How do you hold on to the open face of a β-sheet, where greasy and aromatic side chains lie among charges of both signs? That is the problem posed by this site on bS6, a protein of the bacterial small ribosomal subunit. A binder has to displace water from the surface and offer something better in return.

The target sequence is: MNTYELTLLFPDGKDAKEKTRVVKMIEDFVKKHKGSLLKTESWGTKNLAYPIKKQVTAEYEHFVLSLESTDQPELERFLSLDEYLLRYLVVRV

The starting minibinder, 94 residues long, is: QNPAERREIELPSGQEIIINLKDPSSVGRAKGFLLFYAMDLKKNPELKVSPKAIKRLESAAKALGKANEEGKDLNKIIDELIDILKEIEKEINQ

The two are predicted to dock like this:
């Protein structure tokens, strides 16, 4: 079990249902792989340093989670394929 | 001096990162914003920022988070981050 910080960037104010779907997928993934979702925090909407898909702002959501190191790449695969998510960052703590 | 000390870090993009030294959560957010900025630099090679400078930024941002978890003084690391970001700005403007 390793601890990871996961930060997600979503389109600002476009589709709360899609944001909820992605968050739920993370929660379900962690539960399925017997990890833990240790902390969640919304960082709110922030200006982007540089535009992403012509967006100049994004909604930031932050998670602290525990997963086996062998499960973390599969989570990143799901995130990298998601069509709504603008960016993600995973940092091992 | 002031127990509610506030530090500001300006990115070359013009965005400001506000750190409340009294609030560990604000430091955690600052770490995240700095690492996202490093990712932005990697994903925008037209900015011509060297991999060495990006690595220094990443390392200093992670050191900020670690010092925060350990309850250590953050001011020297914040000063270093400001210097690294000034160097990055010079690279962008070349």
């Amino acid at each position: 079990m390793n601890t990871y910080e996961l930060t997600l960037l979503f389109p600002d104010g476009k589709d709360a249902k899609e944001k909820t779907r992605v968050v739920k997928m993370i929660e379900d993934f962690v539960k399925k792989h017997k990890g833990s979702l240790l902390k969640t925090e919304s960082w709110g909407t922030k200006n982007l340093a540089y535009p992403i898909k012509k967006q100049v702002t994004a909604e930031y959501e932050h998670f602290v989670l525990s997963l086996e190191s062998t499960d973390q790449p599969e989570l990143e695969r799901f995130l990298s394929l998601d069509e709504y998510l603008l960016r993600y960052l995973v940092v091992r703590v | 001096q002031n127990p509610a000390e506030r530090r500001e870090i300006e990115l070359p993009s013009g965005q400001e990162i506000i750190i409340n030294l009294k609030d560990p959560s604000s430091v955690g957010r600052a770490k995240g914003f700095l690492l996202f900025y490093a990712m932005d630099l990697k994903k925008n090679p037209e900015l011509k920022v060297s991999p060495k400078a990006i690595k220094r930024l990443e390392s200093a941002a992670k050191a900020l988070g670690k010092a925060n978890e350990e309850g250590k003084d953050l001011n020297k690391i914040i000063d270093e981050l400001i210097d690294i970001l000034k160097e990055i700005e010079k690279e962008i403007n070349q």

Every structure and binding outcome here is computed, and none is measured. Each design is made from the reference, the best sequence so far, and compared with it. Mutations are always in the binder.

## Design 1: G28K/F33I

What does G28K/F33I do, given that Gly28 grazes the target's Trp43 and Phe33 rests against the target's Trp43, Lys46 and Tyr60? Predicted affinity is far lower, and no reliable bound structure emerges. Losing the ring or adding a long, charged side chain could each be responsible.

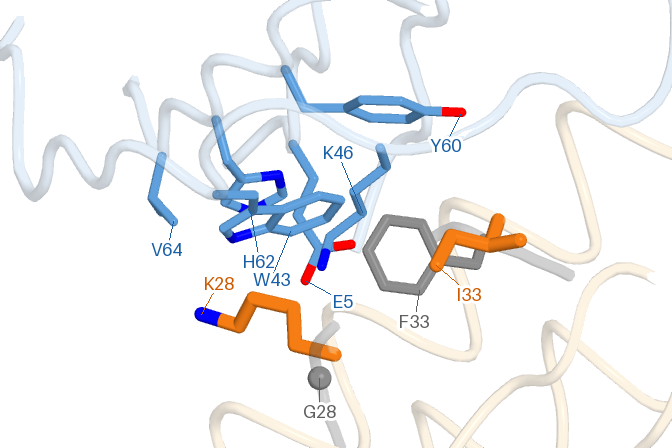
G28K/F33I near the target's Trp43, Lys46 and Tyr60, with old side chains in gray, new ones in orange and target residues in blue. Only one of the repeated predictions is pictured each time, with dashes for its possible hydrogen bonds; a bond that most other predictions lack is treated as absent in the text.

## Design 2: S25R/Y37L

Binder Ser25 brushes the target's Lys39 and Glu41, while binder Tyr37 covers the target's Ala49. How does S25R/Y37L fare? It is predicted to destabilize the complex severely, leaving the binder's placement uncertain. Leucine may lack the ring's reach, though the arginine could also contribute.

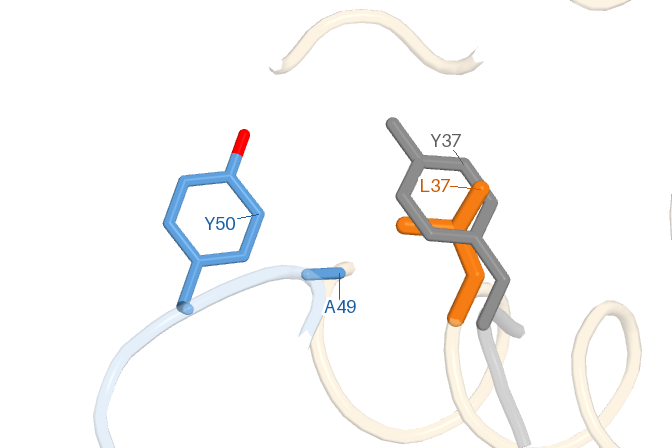
Y37L beside the target's Ala49 and Tyr50.

## Design 3: L35K/Y37T

Can L35K/Y37T put polar groups where Leu35 meets the target's Leu89 and Tyr37 meets the target's Ala49? Predicted affinity is much lower, with no dependable model of the contacts. Both mutations probably give up nonpolar packing, and lysine's charge is costly to bury.

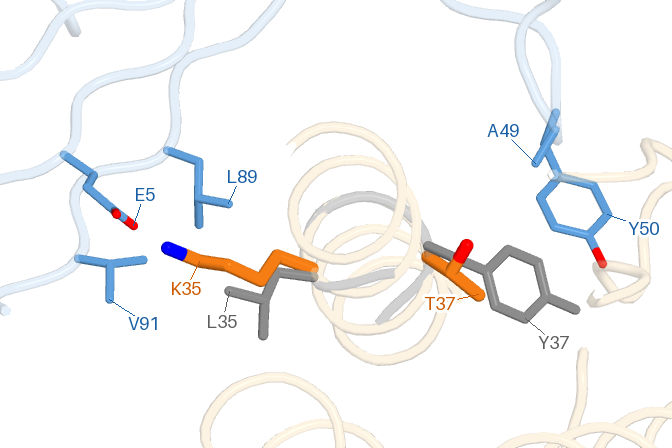
L35K/Y37T laid onto the reference pose, near the target's Ala49, Tyr50 and Leu89.

## Design 4: K43D

Binder Lys43 lies against the target's Arg87, another positive residue. What happens when K43D reverses its charge? Predicted affinity is higher, and this design becomes the reference. The new aspartate forms a salt bridge with Arg87, so the likely gain comes from turning repulsion into attraction.

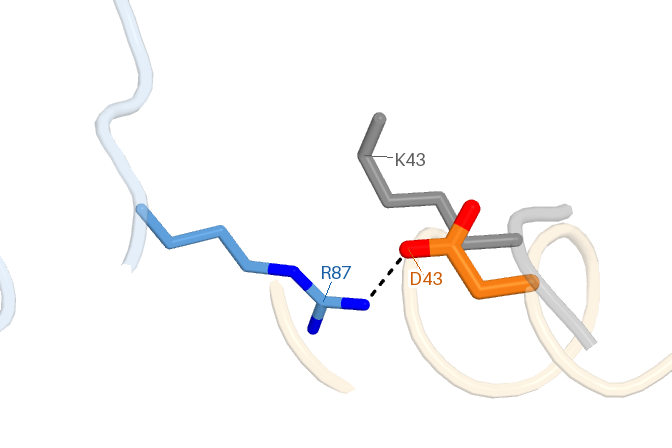
K43D next to the target's Arg87.

## Design 5: Q15L/D43Q

Gln15, on the binder's second strand, hydrogen-bonds to the target's backbone at Asn47 and Ala49 and leans on Ala49. What if Q15L/D43Q replaces both it and the aspartate paired with the target's Arg87? The pair is predicted to destabilize the complex greatly, and the bound arrangement is unresolved. Neutral glutamine cannot keep the salt bridge, which may explain part of the loss.

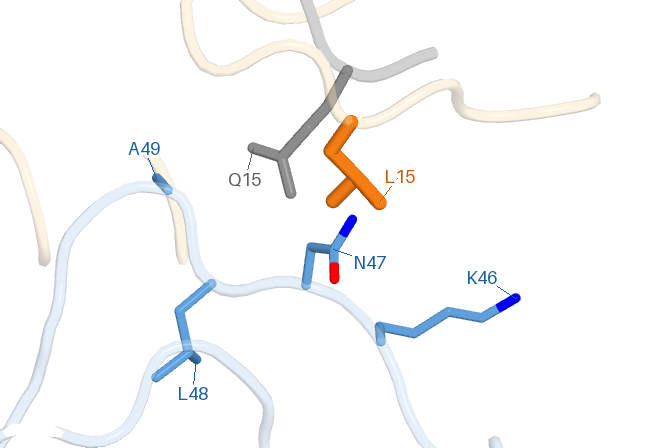
Q15L alongside the target's Asn47, Leu48 and Ala49.

## Design 6: S25D/F36D

Phe36, on the binder's first helix, nestles among the target's Thr7, Leu9, Tyr60, Arg87, Tyr88 and Leu89. How does S25D/F36D, which also changes the serine near the target's Lys39 and Glu41, compare? Predicted affinity is far lower. There is no trustworthy complex to inspect, but a carboxylate is probably a poor substitute for a ring in this largely nonpolar patch.

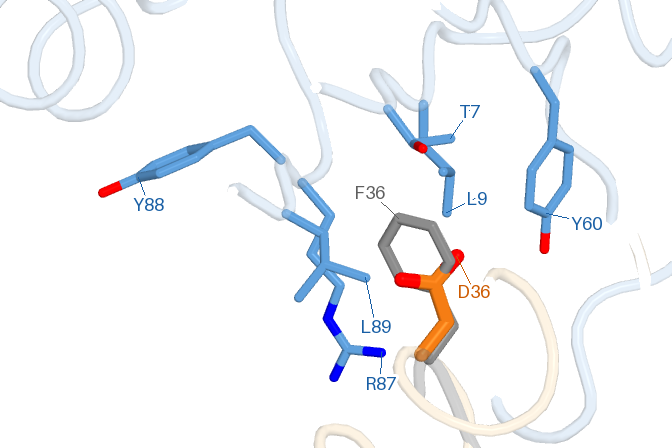
F36D laid onto the reference pose, among the target's Leu9, Tyr60 and Leu89.

## Design 7: N44W

Asn44, in a binder loop, touches the target's Tyr50. What does the larger side chain of N44W bring? It is predicted to destabilize the complex. The tryptophan reaches the target's Tyr50 and Pro51, and binder Tyr37 also gains contact with Tyr50. These added contacts do not explain the loss.

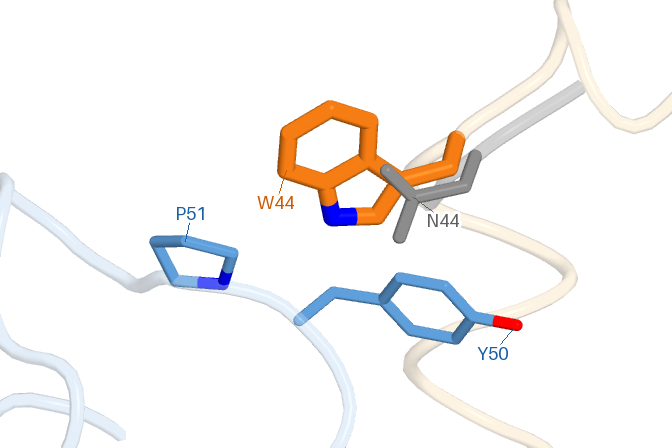
N44W by the target's Tyr50 and Pro51.

## Design 8: G28S/F33M

What about G28S/F33M, at the glycine near the target's Trp43 and the ring lying on the target's Trp43, Lys46 and Tyr60? Predicted affinity is lower. The serine still only skims Trp43, while the methionine retains Lys46 alone. Lost contact with the aromatic residues is a plausible cause, though the mutations are not tested separately.

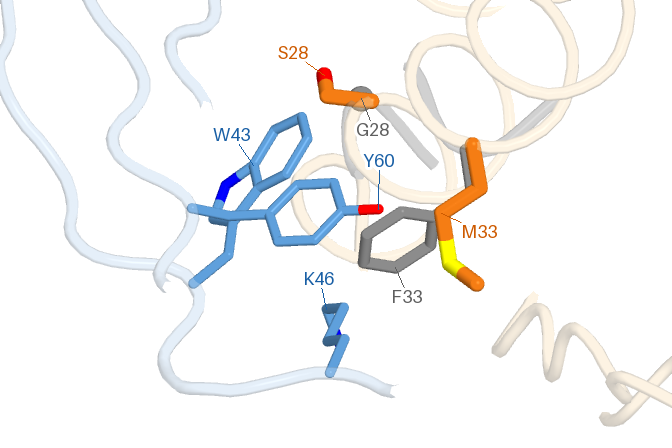
G28S/F33M with the target's Trp43, Lys46 and Tyr60.

## Design 9: Q15S/G28I

Q15S/G28I shortens the glutamine bonded to the target's Asn47 and Ala49 and enlarges the glycine near the target's Trp43. What is the net effect? Predicted affinity is much lower. The serine only brushes the target's Lys46 and Asn47, and the isoleucine lightly meets its Glu5, Trp43 and His62. Binder Ser13 also loses the target's Ala49, so a looser fit along that loop may be the cause.

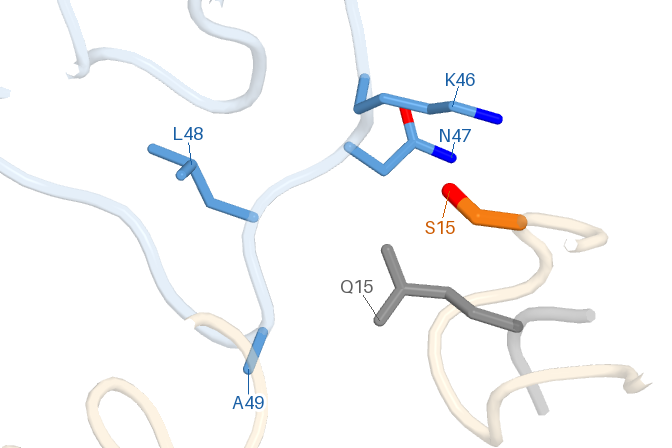
Q15S near the target's Lys46, Asn47 and Ala49.

## Design 10: R29F/Y37M

Binder Arg29 forms a salt bridge with the target's Glu41 and lies against its Trp43. How does R29F/Y37M do, with the tyrosine over the target's Ala49 changed too? It is predicted to destabilize the complex badly, and no convincing docking results. The lost charge pair, the lost tyrosine ring or both may matter.

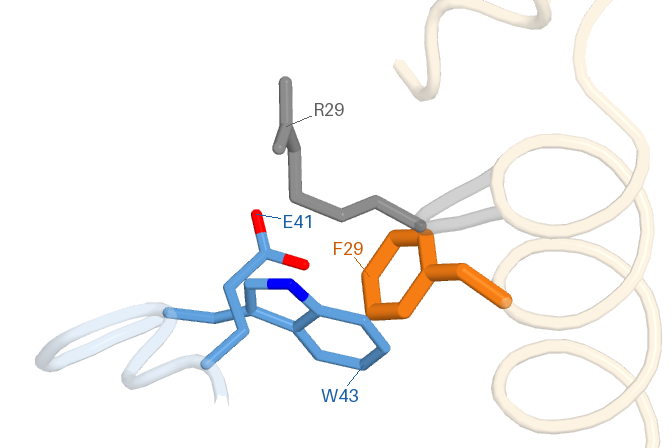
R29F beside the target's Glu41 and Trp43.

## Design 11: F36A/N44I

What follows when F36A/N44I changes the ring among the target's Leu9, Tyr60 and Leu89, and the asparagine on its Tyr50? Predicted affinity is far lower, and the new contacts cannot be assigned. Alanine presumably leaves the ring's space unfilled, while the isoleucine's share is unknown.

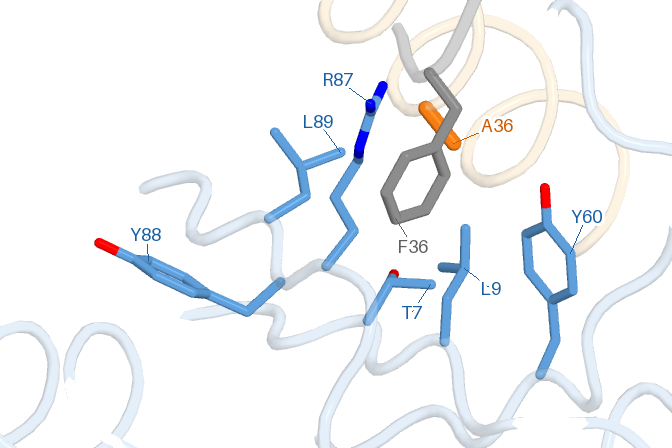
F36A among the target's Thr7, Leu9, Tyr60 and Leu89.

## Design 12: F33I/D40E

Binder Asp40 touches the target's Tyr50 and pairs with its Arg87. What if F33I/D40E lengthens this acid and replaces the ring on the target's Trp43, Lys46 and Tyr60? The combination is predicted to destabilize the complex strongly.

The glutamate keeps both partners and adds the target's Ile52, but the isoleucine holds only Lys46. Binder Gln15 stops packing against the target's Ala49, and the target's Tyr50 trades binder Asn44 for Tyr37. As in design 8, lost aromatic packing is a reasonable suspect.

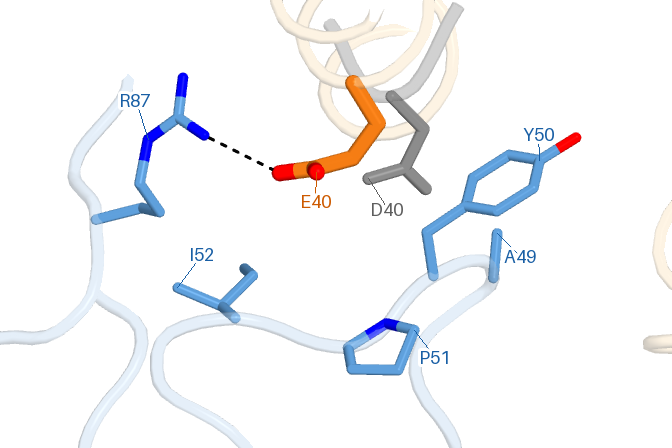
D40E near the target's Tyr50, Ile52 and Arg87.

## Design 13: Q15I

What does Q15I alone do to the glutamine that hydrogen-bonds to the target's backbone at Asn47 and Ala49? Predicted affinity is about the same, and the reference stays. Isoleucine's side chain cannot make those bonds, but it sits snugly against both residues. Close packing apparently can stand in for hydrogen bonding here.

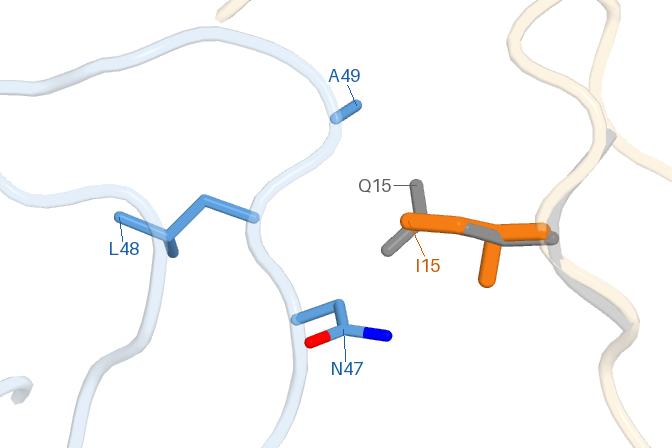
Q15I alongside the target's Asn47, Leu48 and Ala49.

## Design 14: R29L/M39V

Binder Arg29 engages the target's Glu41 and Trp43, and binder Met39 spans the target's Arg87 and Leu89. Where does R29L/M39V land? Predicted affinity is much lower, with no well-defined complex. Both replacements are shorter and may fall short of their partners.

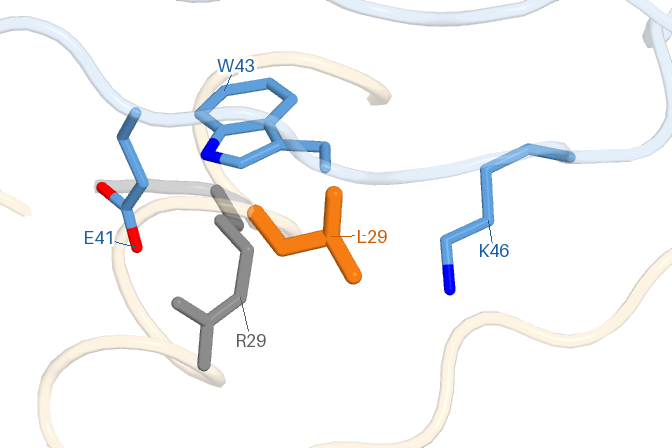
R29L by the target's Glu41, Trp43 and Lys46.

## Design 15: Q15F/F33N

Q15F/F33N adds a ring where glutamine meets the target's Asn47 and Ala49, and removes one at the target's Trp43, Lys46 and Tyr60. How does the exchange turn out? It is predicted to destabilize the complex severely, and the binder's position is uncertain. The result fits a preference for a ring at binder position 33, although crowding at 15 is also possible.

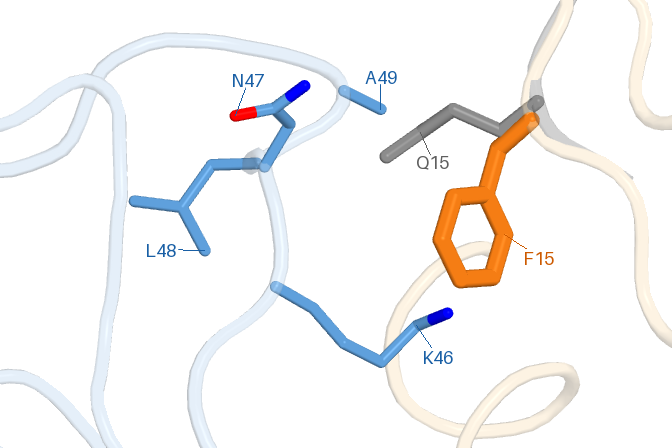
Q15F laid onto the reference pose, near the target's Asn47 and Ala49.

## Design 16: S25H/F36P

What comes of S25H/F36P, at the serine skirting the target's Lys39 and Glu41 and the ring among its Leu9, Tyr60 and Leu89? Predicted affinity is far lower, and no credible binding mode appears. Proline removes the ring and may also distort the helix, since it has no backbone NH to donate. The histidine's effect cannot be separated out.

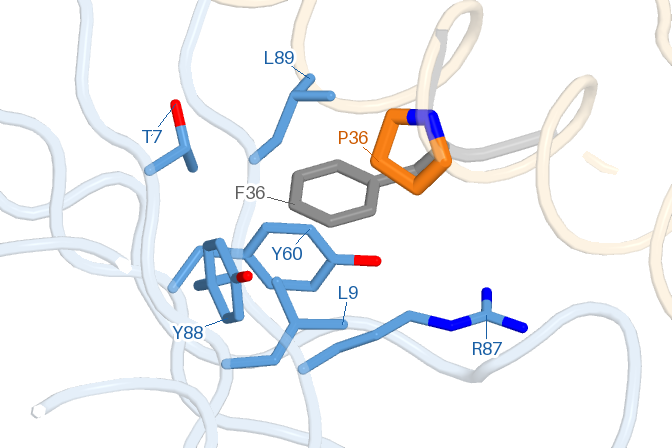
F36P laid onto the reference pose, among the target's Leu9, Tyr60 and Leu89.

## Design 17: G32T/E69R

Binder Gly32 scarcely reaches the target's Trp43 and Leu89, while Glu69, on the binder's second helix, sits near the target's similarly charged Glu5. What does G32T/E69R change? Predicted affinity is far higher, and both mutations join K43D in the reference.

The threonine fits against the target's Thr7 and Trp43, and the arginine against its Val93. Binder Phe36 gains a backbone hydrogen bond to the target's Arg87. The target's Tyr50 gains packing from binder Ser13 and a hydrogen bond with binder Tyr37, while binder Arg29 loses its salt bridge. Filling a gap and removing a repulsion could both help, and neither can be credited alone.

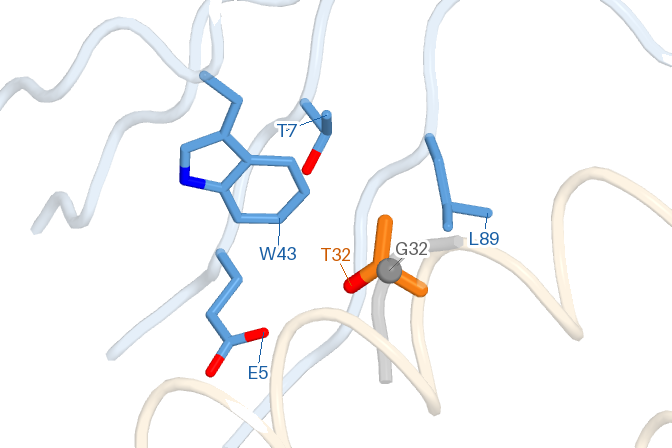
G32T near the target's Thr7, Trp43 and Leu89.

## Design 18: G28I/K62L

In this reference, neither Gly28 nor Lys62 of the binder keeps steady contact with the target. Does G28I/K62L make a difference? It is predicted to stabilize the complex, and both mutations are kept.

The isoleucine grazes the target's Glu5, Trp43 and His62, and the leucine its Val91, while binder Ser13 and Tyr37 lose their new links to the target's Tyr50. Extra nonpolar cover may help, but such light contacts explain little. G28I also appears in the much poorer design 9, so the accompanying mutations evidently matter.

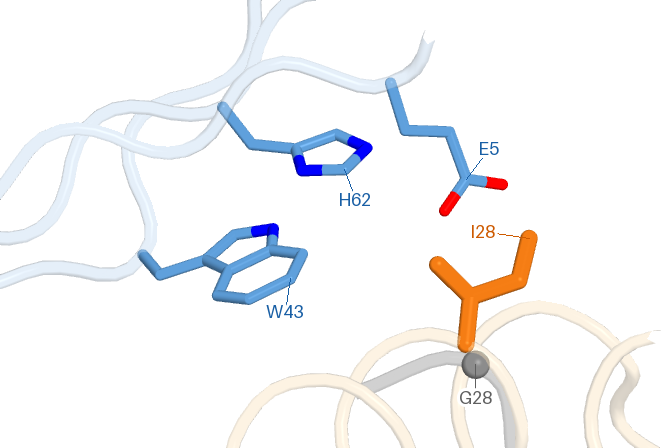
G28I beside the target's Glu5, Trp43 and His62.

## What bS6 wants from a binder

Design 18 ranks best, with far higher predicted affinity than the start and a confidently modelled interface. It carries G28I/G32T/K43D/K62L/E69R.

Its sequence is: QNPAERREIELPSGQEIIINLKDPSSVIRAKTFLLFYAMDLKDNPELKVSPKAIKRLESAALALGKANREGKDLNKIIDELIDILKEIEKEINQ

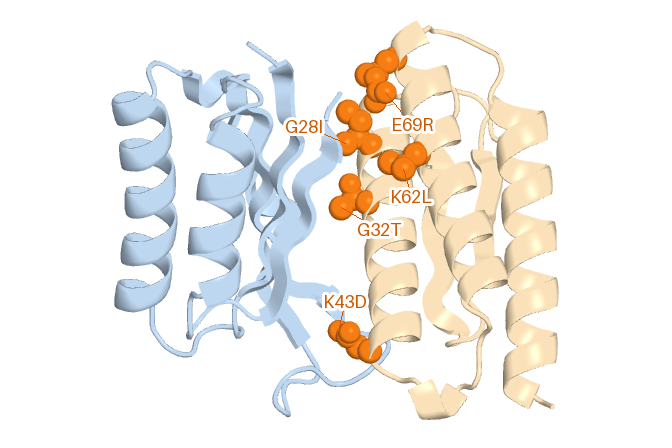
The whole final complex, with the target in pale blue, the binder in pale orange and side chains that differ from the start as orange spheres.

The predictions favor a helix that lays aromatic rings on the sheet: binder Phe36 among the target's Leu9, Tyr60 and Leu89, and binder Phe33 against the target's Trp43 and Tyr60. Around them, the binder's Arg29, Leu35, Tyr37 and Met39 supply long or bulky packing surfaces. Every design that replaces one of these binder residues has lower predicted affinity, though always alongside a second mutation.

Near the target's Arg87 the predictions favor acids at binder positions 40 and 43, with the cleanest evidence for Asp43. Binder position 15 accepts glutamine or isoleucine, both able to lie against the target's Ala49. Binder Thr32 with Arg69, and Ile28 with Leu62, are favored as pairs.

The predictions argue against placing like charges beside the target's Arg87 and, less certainly, its Glu5. They also disfavor small, charged or helix-breaking replacements for the central rings, and tryptophan at binder position 44, where more contact comes with lower predicted affinity.